The target is a YciI family protein from Amycolatopsis.

Target sequence: MFIVLIDYTAPVEEVDYLLADHAKWLDRHFGAGEFLAAGRRAPHSGCVIVTRPMPQVKLEAVLAANPIVQRRLAQFRIIEFNATRTAPELRLVNEALVV

Starting binder: MDPEEYLDIFRRLAREAVRAVRRFVRRVEEGESPEAVERALREALDLFRYLREFAERLYDYFFGRN

Computed backbone of the complex, before any changes:
Amino acid sequence: MFIVLIDYTAPVEEVDYLLADHAKWLDRHFGAGEFLAAGRRAPHSGCVIVTRPMPQVKLEAVLAANPIVQRRLAQFRIIEFNATRTAPELRLVNEALVV
Amino acid sequence: MDPEEYLDIFRRLAREAVRAVRRFVRRVEEGESPEAVERALREALDLFRYLREFAERLYDYFFGRN
Repeated sequence: MFIVLIDYTAPVEEVDYLLADHAKWLDRHFGAGEFLAAGRRAPHSGCVIVTRPMPQVKLEAVLAANPIVQRRLAQFRIIEFNATRTAPELRLVNEALVV
Repeated sequence: MDPEEYLDIFRRLAREAVRAVRRFVRRVEEGESPEAVERALREALDLFRYLREFAERLYDYFFGRN
């Protein structure tokens, strides 16, 4: 699974014009079962997203389609990890190797 | 995003989609369970959807009006 860090690289005023489109992009990928959680970073300089396991290149394609990223107003970093310990609510993404 | 980065993602996404097709064909040829065959095809279809959409964005990026 992945942690995605989106860092805004432009003034908040420029980013604010795209927040509705950004929310639609989030809704699509939550609806597809690809995103598990998202939230604003403190201070308001970006976004954090937690994703289900997928091919990393698919996630890169998803992030490249983000409206703020497309306009070059944000950059992203991807952190991959194996969730070998999870709360009961997240057992569906527990990657402890038992196969 | 730089043109090189878009092209790199496109190439790698296409490679991943081809791998998904090969998994599907292999599972059919080896007589795997209907569930395993269906899952492989769903994975391939999902990657083709993202590949098609990414290609449309590349068209707009290089030749588009947006």

All structures and binding outcomes here are computed predictions, not measurements.

What happens when the starting binder, our first reference, takes p.Met1Trp and p.Glu16Tyr?

Prediction: A large loss. In the binder's N-terminal loop, Met1 rests against target Ala64 and Phe76. Tryptophan keeps the backbone hydrogen bond to target Arg72 but lies against Gln70 instead, perhaps too bulky for the original spot. On helix 1, Tyr16 covers target Pro55 and Val57 as glutamate did. Either mutation could be responsible.

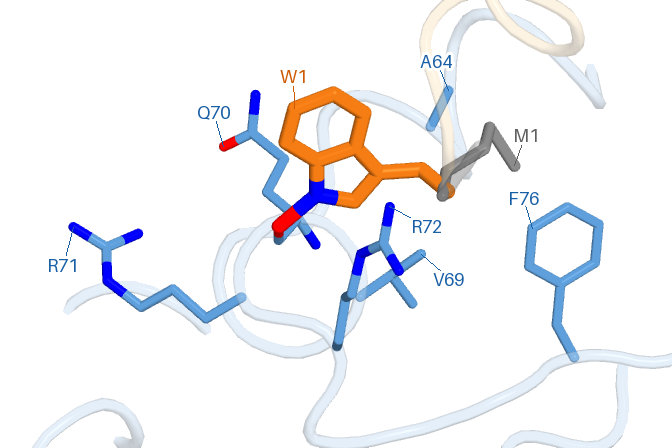
Binder p.Met1Trp near target Ala64, Gln70, Arg72 and Phe76, with the old side chain gray, the new one orange and target residues blue. Throughout, dashed lines are the polar contacts of just the one model drawn; the description keeps to bonds found in a majority of the models.

How does helix 2 respond to p.Tyr50Val with p.Arg57Val?

Prediction: This mutant outperforms in silico and becomes the reference. Binder Tyr50 contacted target His29, Lys58 and Val62 and hydrogen-bonded to Glu34; valine retains only Lys58. Binder Arg57 lay against target Ala65, near the like-charged Arg28, whereas valine just grazes Ala65 and Gln70. Binder Arg49 gains a salt bridge to target Glu34, while binder Glu53 loses one to Arg28. Relief of charge repulsion may help, though neither mutation is tested alone.

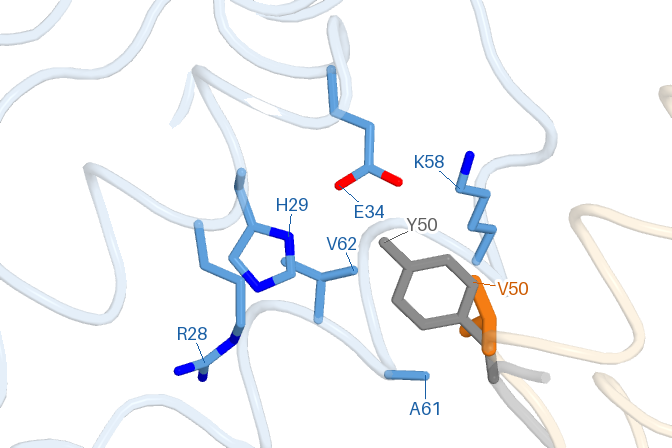
Binder p.Tyr50Val beside target His29, Glu34, Lys58 and Val62.

What does p.Arg12Val do on helix 1?

Prediction: It is predicted to diminish binding sharply. Binder Arg12 leans on target Val57 and forms a salt bridge with Glu60. With valine, short and uncharged, the binder cannot be placed reliably, suggesting that arginine helps anchor it.

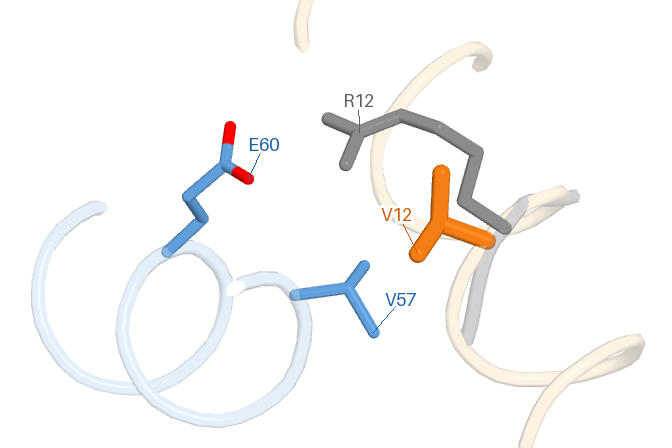
Binder p.Arg12Val, overlaid on the reference pose, with target Val57 and Glu60.

Suppose we combine p.Glu16His and p.Phe54Met?

Prediction: Predicted binding is reduced. Binder His16 still meets target Pro55 and Val57, and Met54 on helix 2 still meets Ala61. Binder Met1 exchanges its hydrogen bond to target Arg72 for backbone bonds to Val69 and Gln70. These contacts offer no clear explanation.

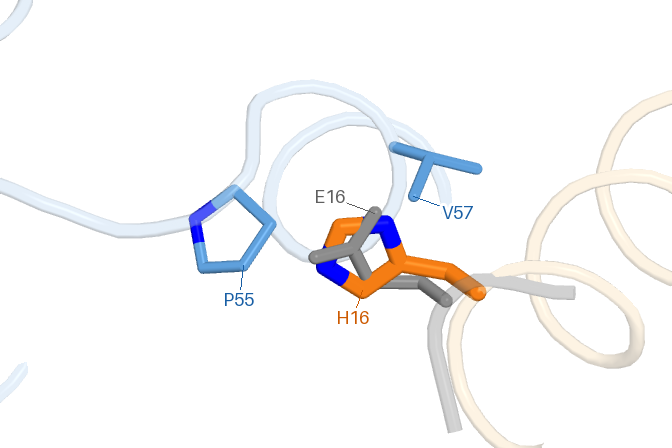
Binder p.Glu16His beside target Pro55 and Val57.

What about p.Phe54His together with p.Val57Met?

Prediction: Predicted binding is essentially unchanged, so the reference stays. Binder His54 has only a faint contact with target Ala61, where phenylalanine sat snugly, while the longer Met57 settles against Ala65 and Gln70. Binder Tyr6 also engages target Ala64. Gains and losses may cancel.

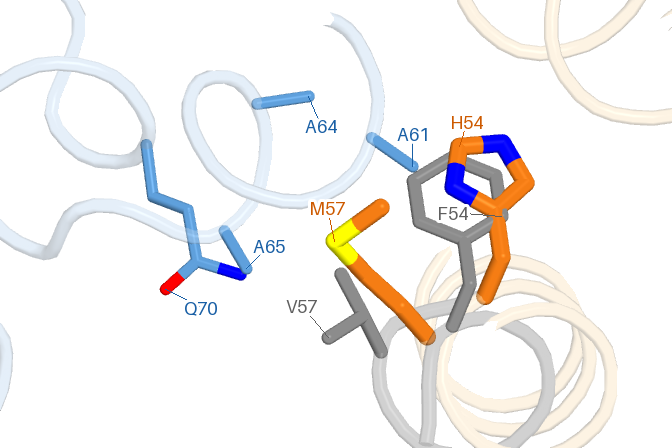
Binder p.Val57Met and p.Phe54His with target Ala61, Ala64, Ala65 and Gln70.

How does p.Glu16Met fare alone?

Prediction: It underperforms in silico. Methionine would seem to suit the nonpolar target Pro55 and Val57, and it contacts both, as binder Glu16 did. Elsewhere, binder Met1 loses its hydrogen bond to target Arg72. Glutamate may contribute something beyond packing, but the local contacts do not show what.

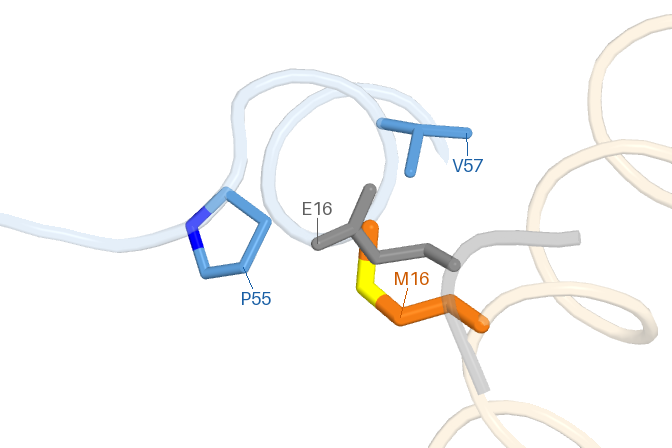
Binder p.Glu16Met next to target Pro55 and Val57.

What follows from p.Asp46Pro in helix 2?

Prediction: A loss in predicted binding. Binder Asp46 forms a salt bridge with target Lys58, although it lies near the like-charged Glu34. Proline removes both interactions and only brushes Lys58. The bridge is probably worth more than the repulsion costs, and proline may also strain the helix.

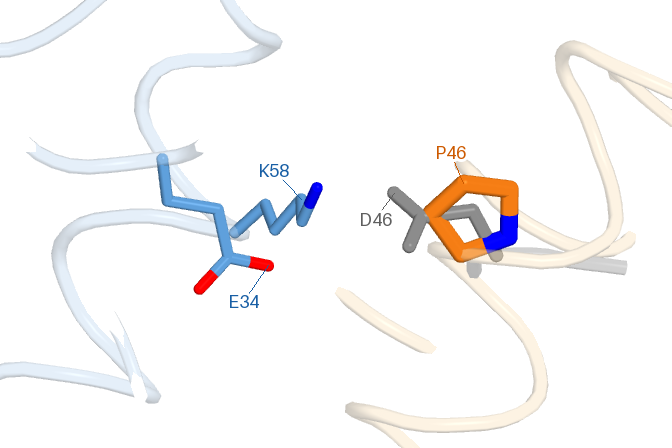
Binder p.Asp46Pro with target Glu34 and Lys58.

What if helix 1 carries p.Arg12Gln and p.Glu16Asp?

Prediction: Predicted binding is greatly reduced. Binder Gln12 still contacts target Val57 but cannot form the salt bridge to Glu60. Binder Asp16 keeps its charge, yet loses target Pro55 and scarcely reaches Val57. The hydrogen bond from binder Met1 to target Arg72 also goes. Both charge at 12 and length at 16 may matter.

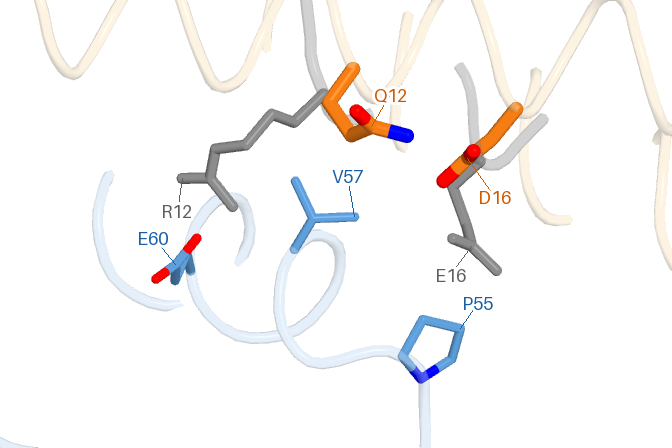
Binder p.Arg12Gln and p.Glu16Asp facing target Pro55, Val57 and Glu60.

And if p.Met1Leu accompanies p.Arg12Val?

Prediction: The mutant underperforms badly in silico. Binder Leu1 keeps target Ala64 and the backbone bond to Arg72 but misses Phe76. Binder Val12 contacts target Val57 with no bridge to Glu60, and binder Glu16 slips off Pro55. Since p.Arg12Val alone gives a large predicted loss, we learn little about leucine.

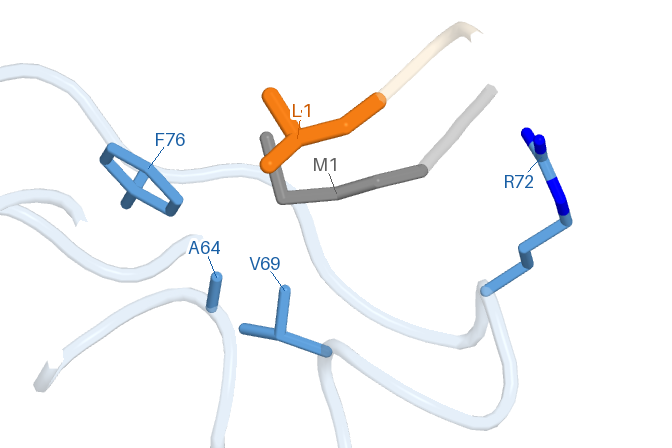
Binder p.Met1Leu among target Ala64, Val69, Arg72 and Phe76.

What is the effect of p.Ile9Glu on helix 1?

Prediction: A steep predicted loss. Binder Ile9 nestles against target Glu60 and Ala61, and the mutant has no dependable pose. Glutamate likely brings an unwelcome negative charge beside Glu60 while removing hydrophobic packing.

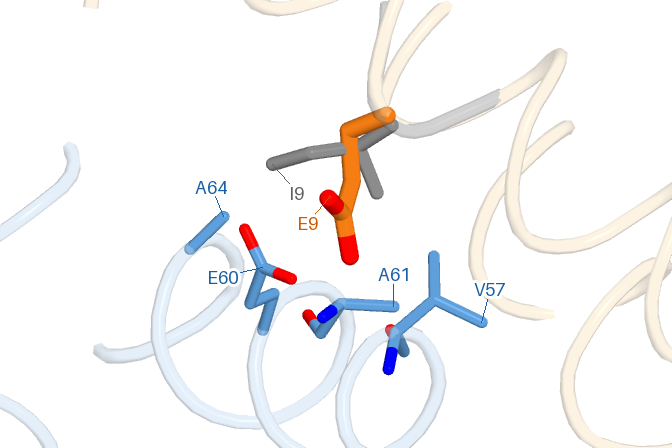
Binder p.Ile9Glu, overlaid on the reference pose, near target Glu60 and Ala61.

Where does the charge reversal p.Arg12Glu lead?

Prediction: It is predicted to diminish binding. Binder Glu12 keeps target Val57 but forfeits the bridge to Glu60, as every replacement with a reliable pose does. Binder Leu13, Val50 and Phe54 gain packing, while Met1 leaves target Ala64. The predicted loss is milder than with valine, so charge is probably not everything; a longer side chain may help too.

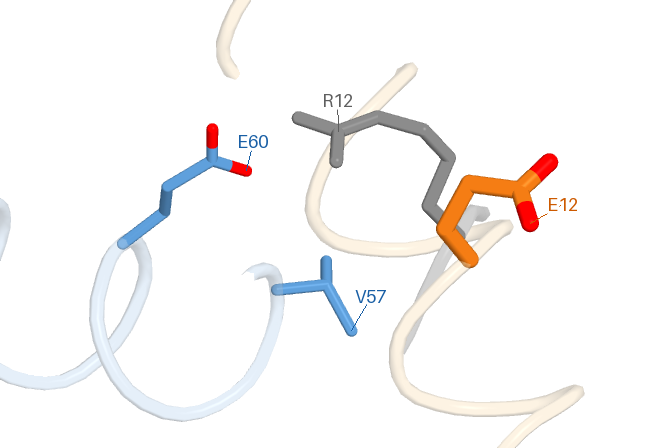
Binder p.Arg12Glu opposite target Val57 and Glu60.

What comes of p.Tyr61Gln, late in helix 2?

Prediction: This mutation is predicted to boost binding, and the mutant becomes the reference. Binder Tyr61 only skims target Arg72; glutamine skims both Gln70 and Arg72. Elsewhere, binder Tyr6 hydrogen-bonds to the backbone of target Ala64, and both Tyr6 and Phe54 press against that residue. A smaller polar side chain may let the binder seat better, although these Ala64 contacts also appear in mutants with no predicted gain.

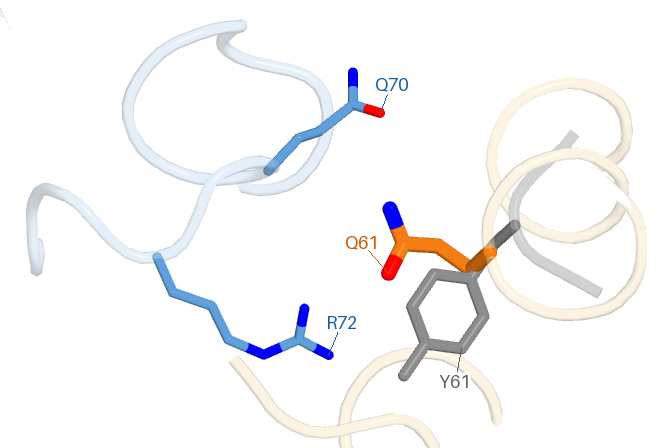
Binder p.Tyr61Gln near target Gln70 and Arg72.

How do p.Asp2Thr and p.Phe48Ser compare with this reference?

Prediction: The mutant performs about equally in silico and is not kept. Binder loop residue 2 makes only glancing contact with target Arg72, as aspartate or threonine. Neither side chain at 48, on helix 2, consistently meets the target. Both positions appear peripheral.

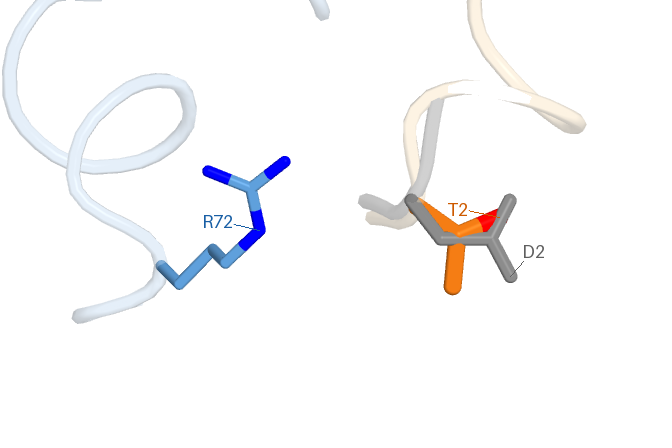
Binder p.Asp2Thr beside target Arg72.

What do we get from p.Pro3Glu plus p.Gln61Asn?

Prediction: No real predicted gain or loss, and the reference stands. Binder Glu3, at the start of helix 1, grazes target Arg72 as proline did. The shorter Asn61 loses target Arg72 but still brushes Gln70. Such light contacts seem to leave room for variation.

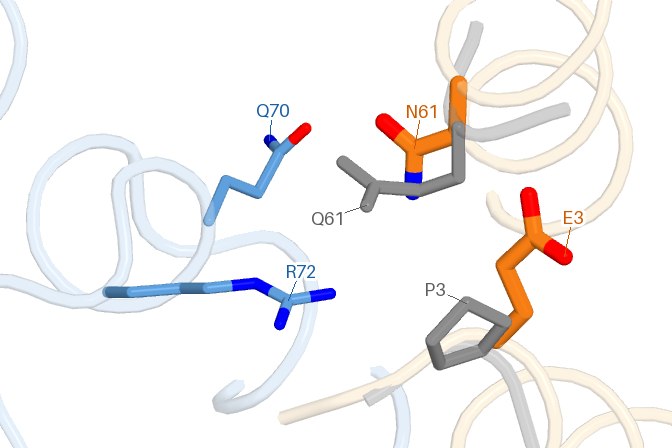
Binder p.Gln61Asn and p.Pro3Glu with target Gln70 and Arg72.

Now consider p.Asp46Val with p.Phe54Leu: what happens?

Prediction: Predicted binding is strongly reduced. Binder Val46 rests on target Lys58 and escapes repulsion from Glu34, but, like proline, makes no salt bridge. Binder Leu54 hardly reaches target Ala61 and Ala64, which the phenylalanine ring covered. Both changes could contribute.

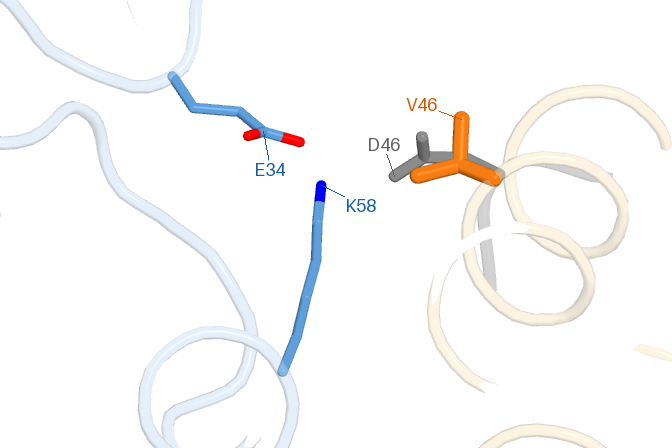
Binder p.Asp46Val near target Glu34 and Lys58.

What does p.Arg49Ser do on helix 2?

Prediction: Predicted binding stays about level, and the mutation is not adopted. Binder Arg49 forms a salt bridge with target Glu34 but sits near the positive Arg28 and Lys58. Serine makes no lasting contact, so attraction and repulsion plausibly vanish together.

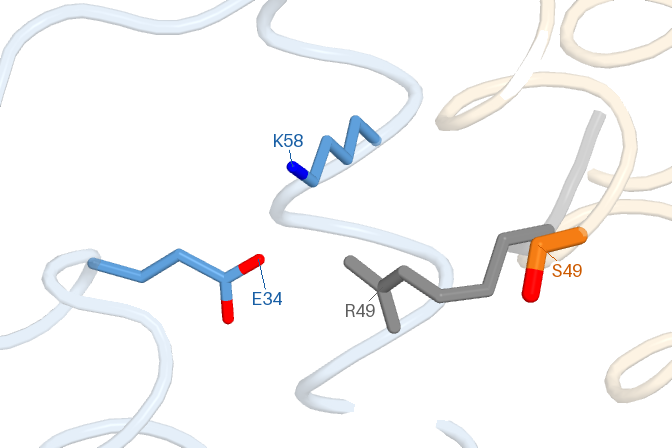
Binder p.Arg49Ser with target Glu34 and Lys58.

The best design carries p.Tyr50Val, p.Arg57Val and p.Tyr61Gln. It far outperforms the starting binder in silico, and its interface is modelled with confidence.

Final binder: MDPEEYLDIFRRLAREAVRAVRRFVRRVEEGESPEAVERALREALDLFRVLREFAEVLYDQFFGRN

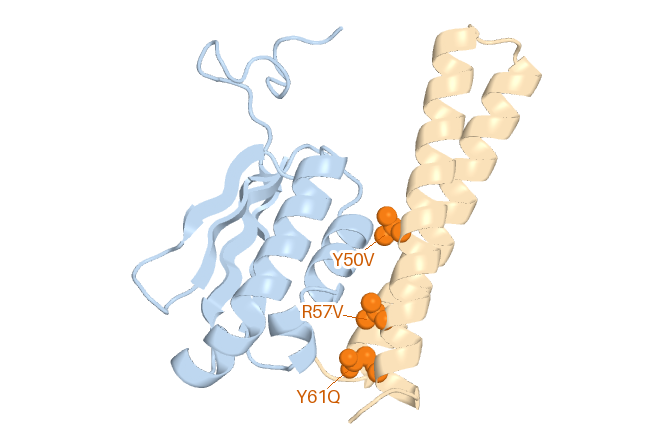
The final complex, with the target pale blue, the binder pale orange and side chains that differ from the start as orange spheres.

So what does this target want? The predictions favor a binder that covers the target helix from Val57 to Ala65 with nonpolar groups and pairs with its charges. The clearest preferences are hydrophobic Ile9 against target Glu60 and Ala61, long, positive Arg12 for Glu60, and acidic Asp46 for Lys58. Binder Glu16 is preferred beside target Pro55 and Val57, for uncertain reasons.

Evidence from paired mutations, which is less direct, favors binder Met1 by target Phe76, Phe54 over Ala61 and Ala64, and valines at 50 and 57. At binder position 61, a modest polar side chain is preferred to tyrosine, while positions 2, 3, 48 and 49 tolerate the substitutions tried. The predictions argue against an acid at binder position 9, replacing Glu16, and giving up the salt bridges of Arg12 or Asp46.